The target is large ribosomal subunit protein bL21 from Gammaproteobacteria.

Target sequence: MFAVFESGGKQHRVCEGDVVQLERLPADPGDEVVFDRVSLIASGDDVQVGTPYLDGGAVTGEVVEQGRARKIRVIKFKRRKNYMRTKGHRQHFTTVRITGISAA

Starting antibody Fv, numbered sequentially along each chain: VH: QVHLVQSGAEVKEPGSSVTVSCKASGGYFRFRAFSWVRQAPGQGLEWMGGIDPLPGTITSAQRFQGRVTFTADESTTTVYMDLSSLRSDDTAVYYCARDILRFSGILSDSGFSYFRSWGQGTLVTVSS VL: EIVMTQSPATLSLSSGERATLSCRASRSIGNRLAWYQQKPGQAPRLLIYDSRLLTTGFSARFAGSGSGTEFTLTISSLQSEDSAIYYCQQRNDDGAQTFGQGTKVEIK

Structure prediction before any mutation:
């Protein structure tokens, strides 16, 4: 079984147990999060498609961490400082473990 | 993980007011809704209302309207509940709580959420 | 105001038995219902939300069901750590919220 849900203006295809990086959410590690903008749920041959979202569809998750892409600080420190300044535009993300997929 | 830390127990005279504070330590404060729930000794839970710092919405349960005020201070990540005209039946443990995070394509819906994180509670005793 | 009525007031069962707790809303609330577990001296814990969704950290022995005005919390095999008071809570579209009066679950 997998679902497609929208977060941060992007679609994510997930199965239960997946660990995904999402556009930053105002969430702390251990938070329960629910995504109601589910466009598709598929289980074998059974596919439910939203118009644009499935009524009662939900993808649930637990927040694992809040952060940014870790700079390659040990390698960058040995090279040059201006290389690190170029990589200062790190992506902000929220890492979520998918705990459930539910159709209404 | 966020820790909601409440101010200490208080003993109050009838007719006075109380302020209970709730600090959201180590976690997000903006874009998260906070509610207050009280529990009289040996009784059930009673929702009092809450505050959503963005867009700044305050909702109060009808029975407390005119007596309760909710405020928020982003600089200290602290929410406050002020209850006035205290009576003996206001004796209770007062809990603050932060909502579950829900994404339904709009910002969180103030005042209709479920309470994921709870403070330790603050006993307020109104002497007879 | 939406009145939430829980039954029974107390549920006394042996370990391993199936517990069924009921919650009724005075008018339809769709799936906008949560269940909380509260042990003595502790704050409540969110157990079930949106009628059926199990909060992370609780055993799959807990299951929620229902919609509209009638809701059920089921504990498939009651264990000693499940002894607590369980509250249902509705969330209204206008922001008003109410709790049921609670069901105490205890082990014989």
């Amino acid at each position: 079984m997998f679902a497609v849900f929208e977060s941060g203006g992007k679609q994510h295809r997930v199965c239960e147990g997946d660990v995904v990086q999402l556009e930053r959410l105002p969430a702390d590690p251990g938070d329960e999060v629910v995504f109601d903008r589910v466009s598709l749920i598929a289980s074998g041959d059974d596919v439910q498609v939203g118009t644009p979202y499935l009524d009662g569809g939900a993808v649930t998750g637990e927040v694992v961490e809040q952060g940014r892409a870790r700079k390659i600080r040990v390698i960058k420190f040995k090279r040059r400082k201006n290389y690190m300044r170029t990589k200062g535009h790190r992506q902000h993300f929220t890492t979520v473990r998918i705990t459930g997929i539910s159709a209404a | 993980q966020v820790h909601l830390v409440q101010s200490g127990a208080e003993v109050k005279e009838p007719g006075s007011s109380v302020t209970v504070s709730c600090k959201a330590s180590g976690g997000y404060f903006r874009f998260r809704a906070f509610s207050w729930v009280r529990q009289a000794p040996g009784q059930g839970l009673e929702w009092m209302g809450g505050i959503d710092p963005l867009p700044g919405t305050i909702t109060s349960a009808q029975r407390f309207q005119g007596r309760v005020t909710f405020t928020a201070d982003e600089s200290t990540t602290t929410v406050y509940m002020d209850l006035s005209s205290l009576r003996s039946d206001d004796t209770a443990v007062y809990y603050c709580a932060r909502d579950i995070l829900r994404f339904s394509g709009i910002l969180s819906d103030s005042g209709f959420s479920y309470f994921r994180s709870w403070g330790q509670g603050t006993l307020v005793t109104v002497s007879s | 105001e939406i009145v939430m009525t829980q039954s029974p007031a107390t549920l006394s069962l042996s370990s391993g038995e199936r517990a069924t707790l009921s919650c009724r809303a005075s008018r339809s609330i769709g799936n906008r219902l949560a269940w909380y577990q509260q042990k003595p001296g502790q704050a409540p814990r969110l157990l079930i939300y949106d009628s059926r969704l199990l909060t992370t950290g609780f055993s799959a022995r807990f299951a929620g069901s229902g919609s509209g005005t009638e809701f059920t919390l089921t504990i498939s095999s009651l264990q000693s750590e499940d002894s607590a008071i369980y509250y249902c809570q509705q969330r209204n579209d206008d922001g008003a919220q109410t709790f049921g009066q609670g069901t105490k679950v205890e082990i014989k």

Every structure and outcome here was computed by structure prediction, and none was measured in an assay.

Light L53F gave a large predicted gain. The leucine in CDR-L2 had only grazed target A58, T60 and S102, whereas phenylalanine packed against them. Its broad ring probably filled space that leucine left open. This variant became the reference.

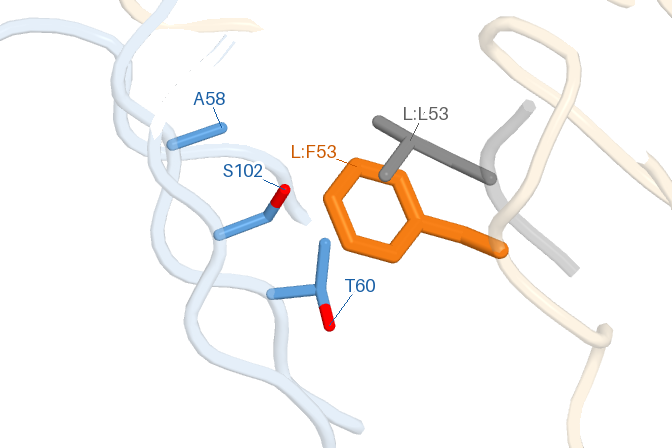
Light L53F beside target A58, T60 and S102, with the old side chain gray, the new one orange and target residues blue. Only one of the repeated predictions is pictured each time, with dashes for its possible hydrogen bonds; the text follows the consensus of the predictions, so the two can differ.

With heavy Y28G, computed binding fell sharply. The CDR-H1 tyrosine had rested on target P26, A27 and Q66, with a backbone hydrogen bond to target D28. The glycine variant could not be placed reliably, perhaps because it lacked that packing surface and had a looser loop.

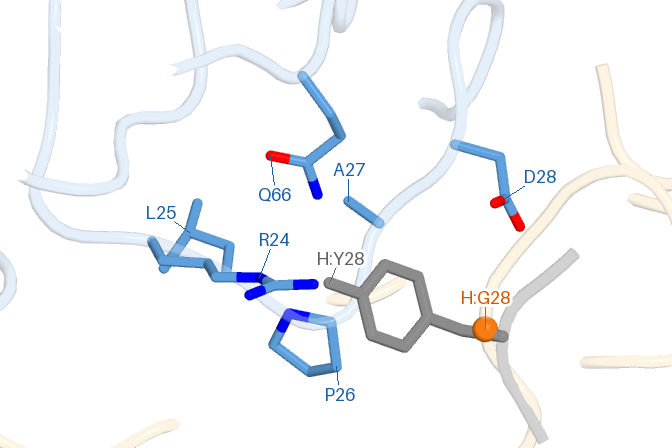
Heavy Y28G overlaid on the earlier pose, near target P26, A27, D28 and Q66.

Heavy Y28F plus heavy R116S was predicted to impair binding. Phenylalanine kept the tyrosine's contacts and added target R24. In CDR-H3, serine gave up the arginine's hydrogen bond to the target G30 backbone and its packing on target E32. Heavy L101 also lost its backbone bond to E32. This variant alone could not separate the swaps.

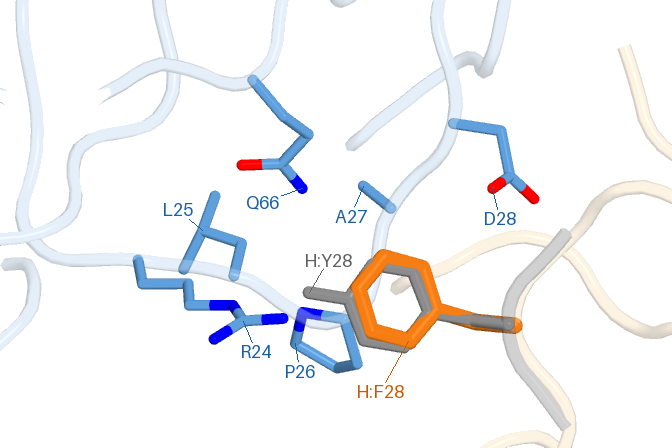
Heavy Y28F with target R24, P26, A27, D28 and Q66.

Pairing heavy Y28R with heavy D109H also brought a predicted loss. Arginine still packed on target P26 and A27, but left Q66 and put a positive charge near target R24. The CDR-H3 histidine removed an acid from beside target D36 and made no lasting contact. One repulsion may have been traded for another.

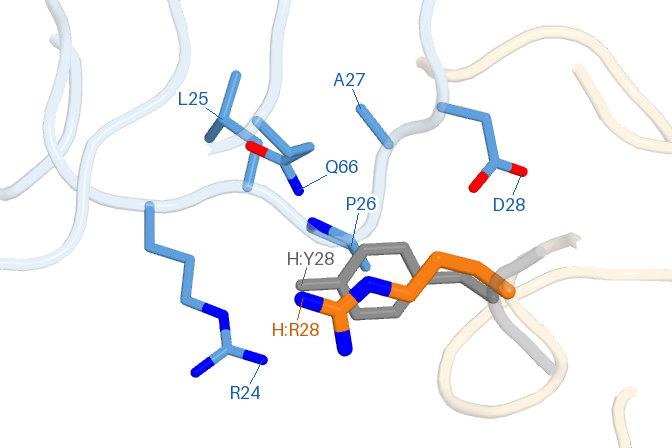
Heavy Y28R with target R24, P26, A27, D28 and Q66.

Heavy Y28F alone lowered computed binding. The ring still lay on target P26, A27 and Q66, and the backbone bond to D28 survived, so the contacts did not explain why the hydroxyl mattered. The earlier loss with this swap therefore could not simply be blamed on heavy R116S.

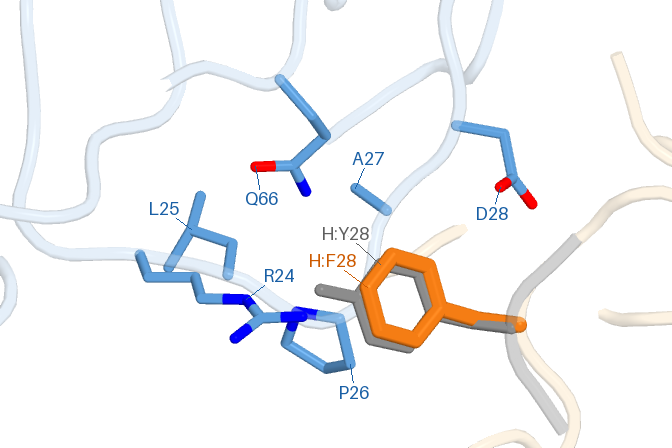
Heavy Y28F near target P26, A27, D28 and Q66.

Heavy S104V produced a large predicted loss. The CDR-H3 serine had made a backbone hydrogen bond to target R37, while valine only brushed D36 and R37. Heavy R32 also stopped packing on target P26. A branched, nonpolar side chain probably sat poorly against this charged stretch.

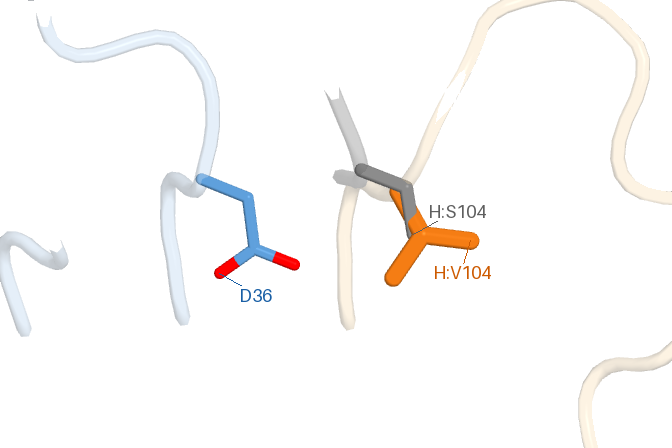
Heavy S104V next to target D36.

Computed binding went down steeply with light F53Y. Tyrosine packed on target T60 and G100 but no longer on A58 or S102. Light R52 lost a hydrogen bond to target S102, although light T56 gained one to target E62. The added hydroxyl seems to have pushed the ring out of its seat.

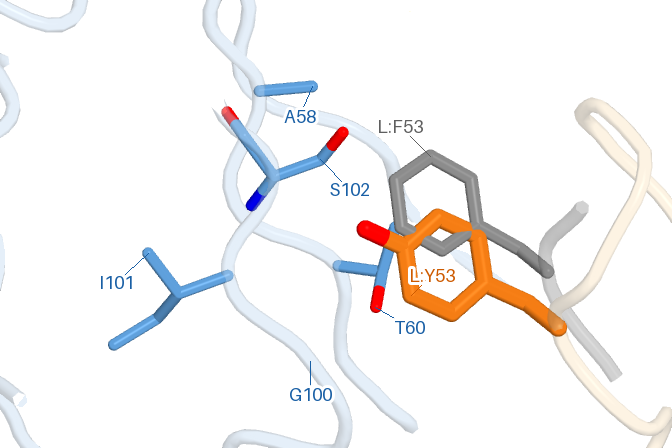
Light F53Y among target A58, T60, G100, I101 and S102.

Heavy R32Y together with heavy D109P was predicted to improve binding. The CDR-H1 arginine had contacted target P26 and formed a salt bridge with target D31. Tyrosine instead packed on D31 and hydrogen-bonded to it and to the target D28 backbone. Proline made no persistent contact but removed the negative charge near target D36.

Around them, the backbone bond to target D28 passed from heavy Y28 to heavy G27. Heavy F103 gained packing on target P26 and V33, while heavy L101 lost P26 and its backbone bond to E32. Either swap could have driven the gain, and both entered the reference.

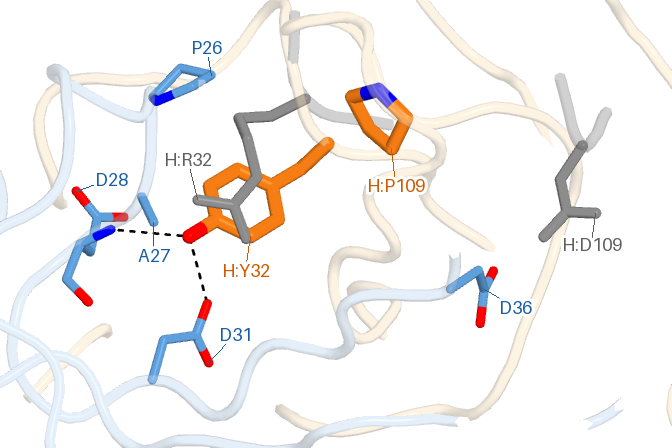
Heavy R32Y and D109P with target P26, A27, D28, D31 and D36.

Heavy R116D sent computed binding far down. Arginine had hydrogen-bonded to the target G30 backbone, and the aspartate variant had no dependable pose. Aspartate is short, cannot donate that bond and was probably repelled by target D31 and E32.

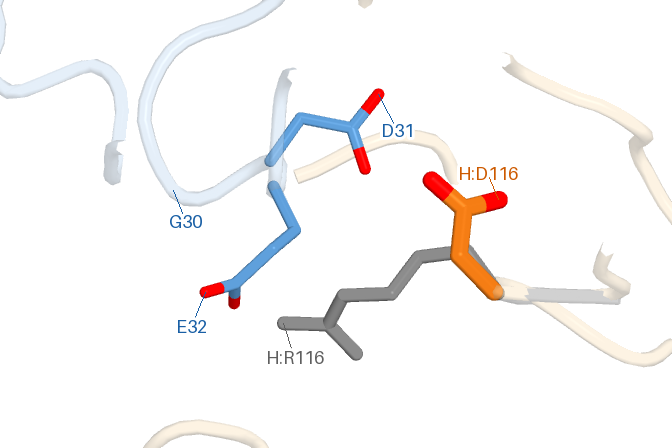
Heavy R116D overlaid on the earlier pose, near target G30, D31 and E32.

Light Y49T with light R52S was a large predicted loss. The framework tyrosine had hydrogen-bonded to target E32 and packed on E32, V34 and T60. The CDR-L2 arginine had bonded to the backbone of target G56, S102 and A103, and to the S102 side chain. No reliable complex emerged. The shorter replacements probably lacked the reach, though their shares of the loss were unknown.

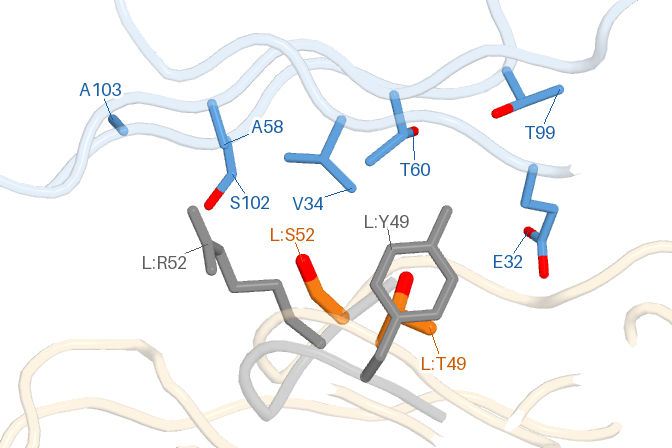
Light Y49T and R52S with target E32, V34, T60, S102 and A103.

Heavy L101W was predicted to impair binding severely. The CDR-H3 leucine had packed on target A27 while its backbone paired with target V34. With tryptophan the binding position became uncertain, possibly because the bulky ring kept the two backbones apart.

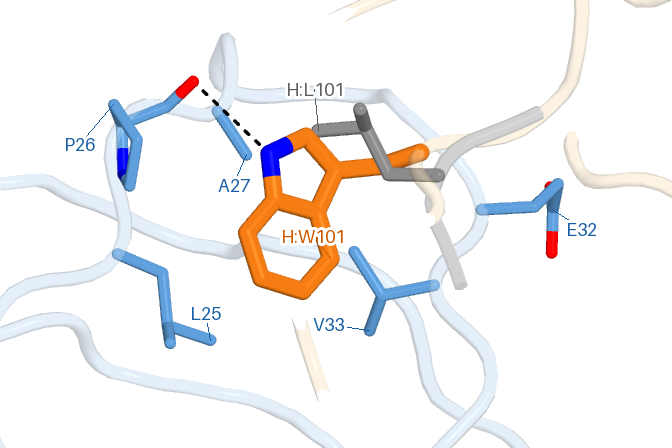
Heavy L101W near target P26, A27, E32 and V33.

Computed binding went up with heavy F31Y. Both rings packed on target P26 from CDR-H1, so the local contact did not explain the gain. Elsewhere, heavy L101 gained packing on target V33, heavy R102 packed on target D36, and heavy G105 formed a backbone bond with target G8. Light F53 lost contact with target I101. The benefit may have come indirectly, through a better-seated CDR-H3. The swap was carried into the reference.

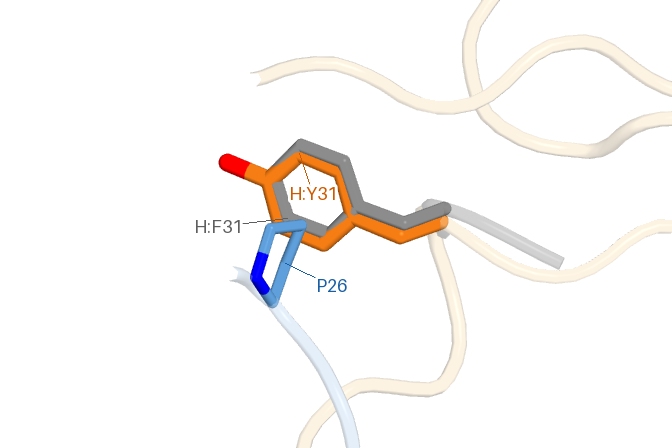
Heavy F31Y against target P26.

Heavy D52N and heavy P53L together gave a predicted loss. Neither CDR-H2 position held a stable contact before or after. Even so, heavy G105 and L107 lost their contacts with target G8, and heavy R102 stopped packing on target D36. CDR-H2 may have helped support CDR-H3 from behind.

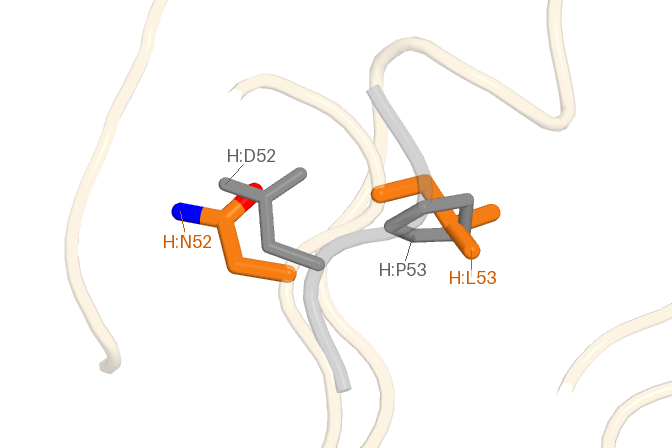
Heavy D52N and P53L, with no target residue close enough to draw.

Combining heavy R102K with light Y49R cut computed binding heavily. The CDR-H3 arginine had packed on target V34 and D36 and formed a salt bridge with D36, while the tyrosine had covered target E32, V34 and T60. The variant found no trustworthy pose. Lysine kept the charge but lacked arginine's flat, forked tip, and the light-chain swap removed a ring, so either could have been responsible.

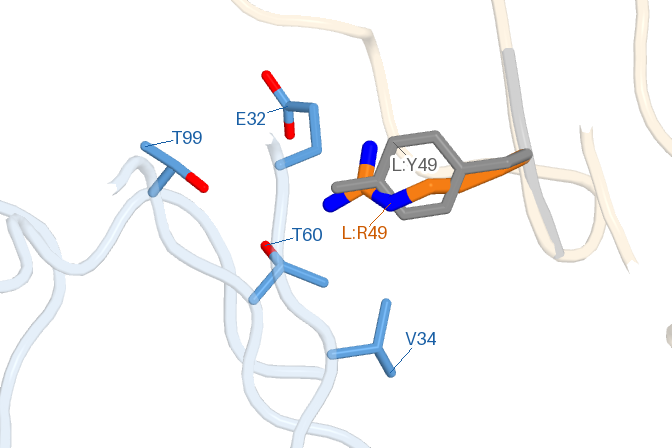
Light Y49R overlaid on the earlier pose, with target E32, V34, T60 and T99.

Heavy L101F plus heavy S104N was predicted to weaken binding. Phenylalanine kept target V33 and the backbone bond to V34, but traded A27 for P26 and lost the bond to E32. Asparagine exchanged serine's hydrogen bond to target D36 for packing there and a backbone bond to R37. Other contacts shifted both ways, including loss of the bond from heavy G27 to target D28. The larger side chains may have nudged CDR-H3 out of place.

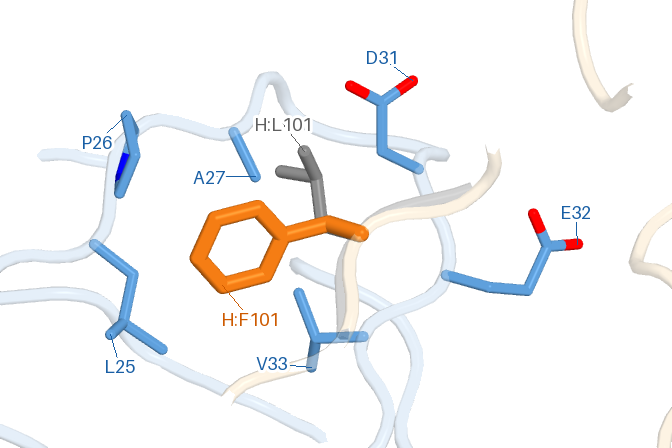
Heavy L101F with target P26, A27, E32 and V33.

A large predicted loss followed heavy I100F with light F53M. The CDR-H3 isoleucine had packed on target E32, and the light-chain ring on target A58, T60, G100 and S102. The variant's placement was unreliable. Crowding near E32, loss of the flat ring, or both could have been the cause.

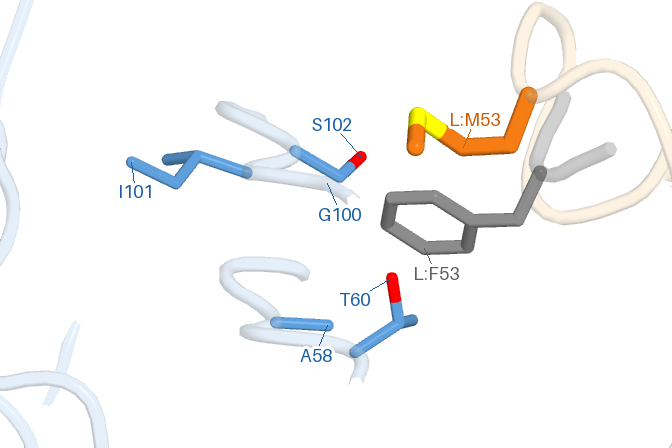
Light F53M beside target A58, T60, G100 and S102.

With heavy L101P, computed binding dropped a long way. Leucine's packing on target A27 and V33 dwindled to glancing contact, and its backbone bonds with E32 and V34 disappeared. The bonds from heavy G27 to target D28 and from light R52 to target G56 went too. Proline has no backbone NH and restricts the chain, which probably broke the strand-like pairing.

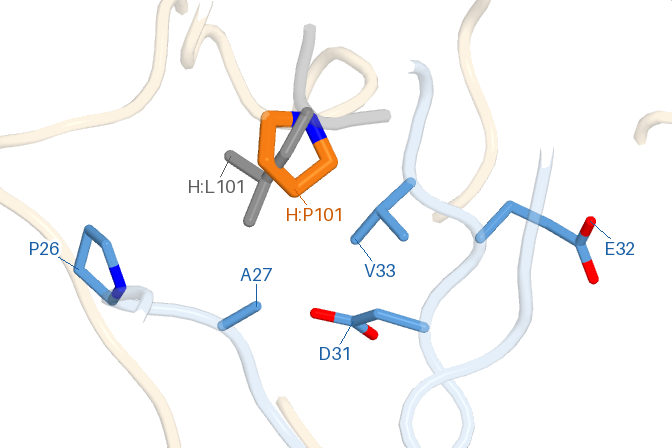
Heavy L101P near target A27, E32 and V33.

Heavy R102S was predicted to impair binding greatly. Arginine had supplied packing on target V34 and D36 and the salt bridge to D36, and the serine variant settled into no credible pose. Since lysine had also fared badly, albeit alongside another swap, arginine's shape may have mattered as well as its charge.

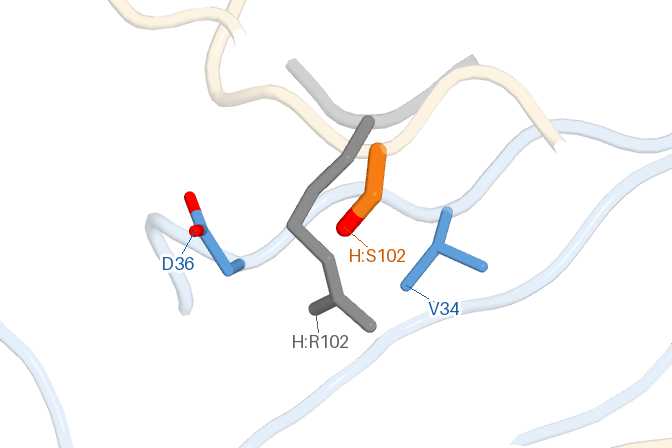
Heavy R102S with target V34 and D36.

The best design overall carried light L53F and heavy F31Y, R32Y and D109P. It showed a large predicted gain over the start, with a confidently modelled interface.

Final sequence: VH: QVHLVQSGAEVKEPGSSVTVSCKASGGYFRYYAFSWVRQAPGQGLEWMGGIDPLPGTITSAQRFQGRVTFTADESTTTVYMDLSSLRSDDTAVYYCARDILRFSGILSPSGFSYFRSWGQGTLVTVSS VL: EIVMTQSPATLSLSSGERATLSCRASRSIGNRLAWYQQKPGQAPRLLIYDSRFLTTGFSARFAGSGSGTEFTLTISSLQSEDSAIYYCQQRNDDGAQTFGQGTKVEIK

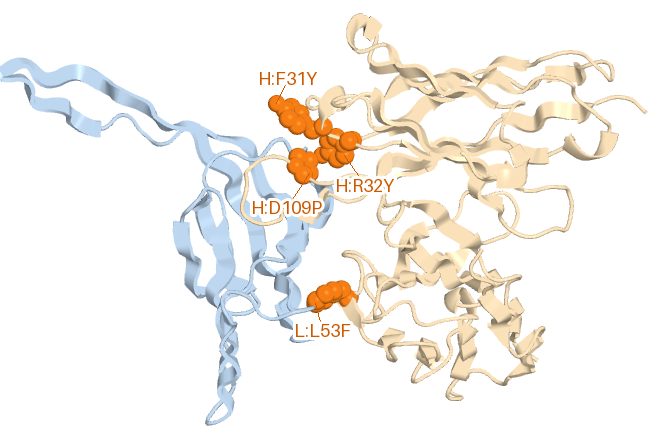
The whole final complex, with the target pale blue, the binder pale orange and side chains that differ from the start as orange spheres.

For this target, the predictions favor a CDR-H3 that pairs backbone to backbone with target E32, V34 and D36. That meant leucine at heavy 101, arginine at heavy 102 for the salt bridge to D36, and small, polar serine at heavy 104. Heavy F103, never varied, packed on target L25, P26, V33 and F35.

Around target P26 to D31, they favor tyrosine at heavy 28 and 31, and tyrosine at heavy 32 when paired with proline at heavy 109. The acidic run of target D28, D31 and E32 suited the arginines at heavy 98 and 116, although only 116 was varied.

On the light chain, they favor phenylalanine at 53 against target A58, T60 and S102. Light Y49 and R52 appeared to need their reach and hydrogen bonds, but were only changed in pairs of swaps.

The predictions argue against proline or large rings at heavy 101, short side chains at heavy 28 or 102, valine at heavy 104, an acid at heavy 116 and a hydroxyl on the light 53 ring. They also suggest caution with heavy 52 and 53, where a paired change lowered computed binding without either residue steadily touching the target.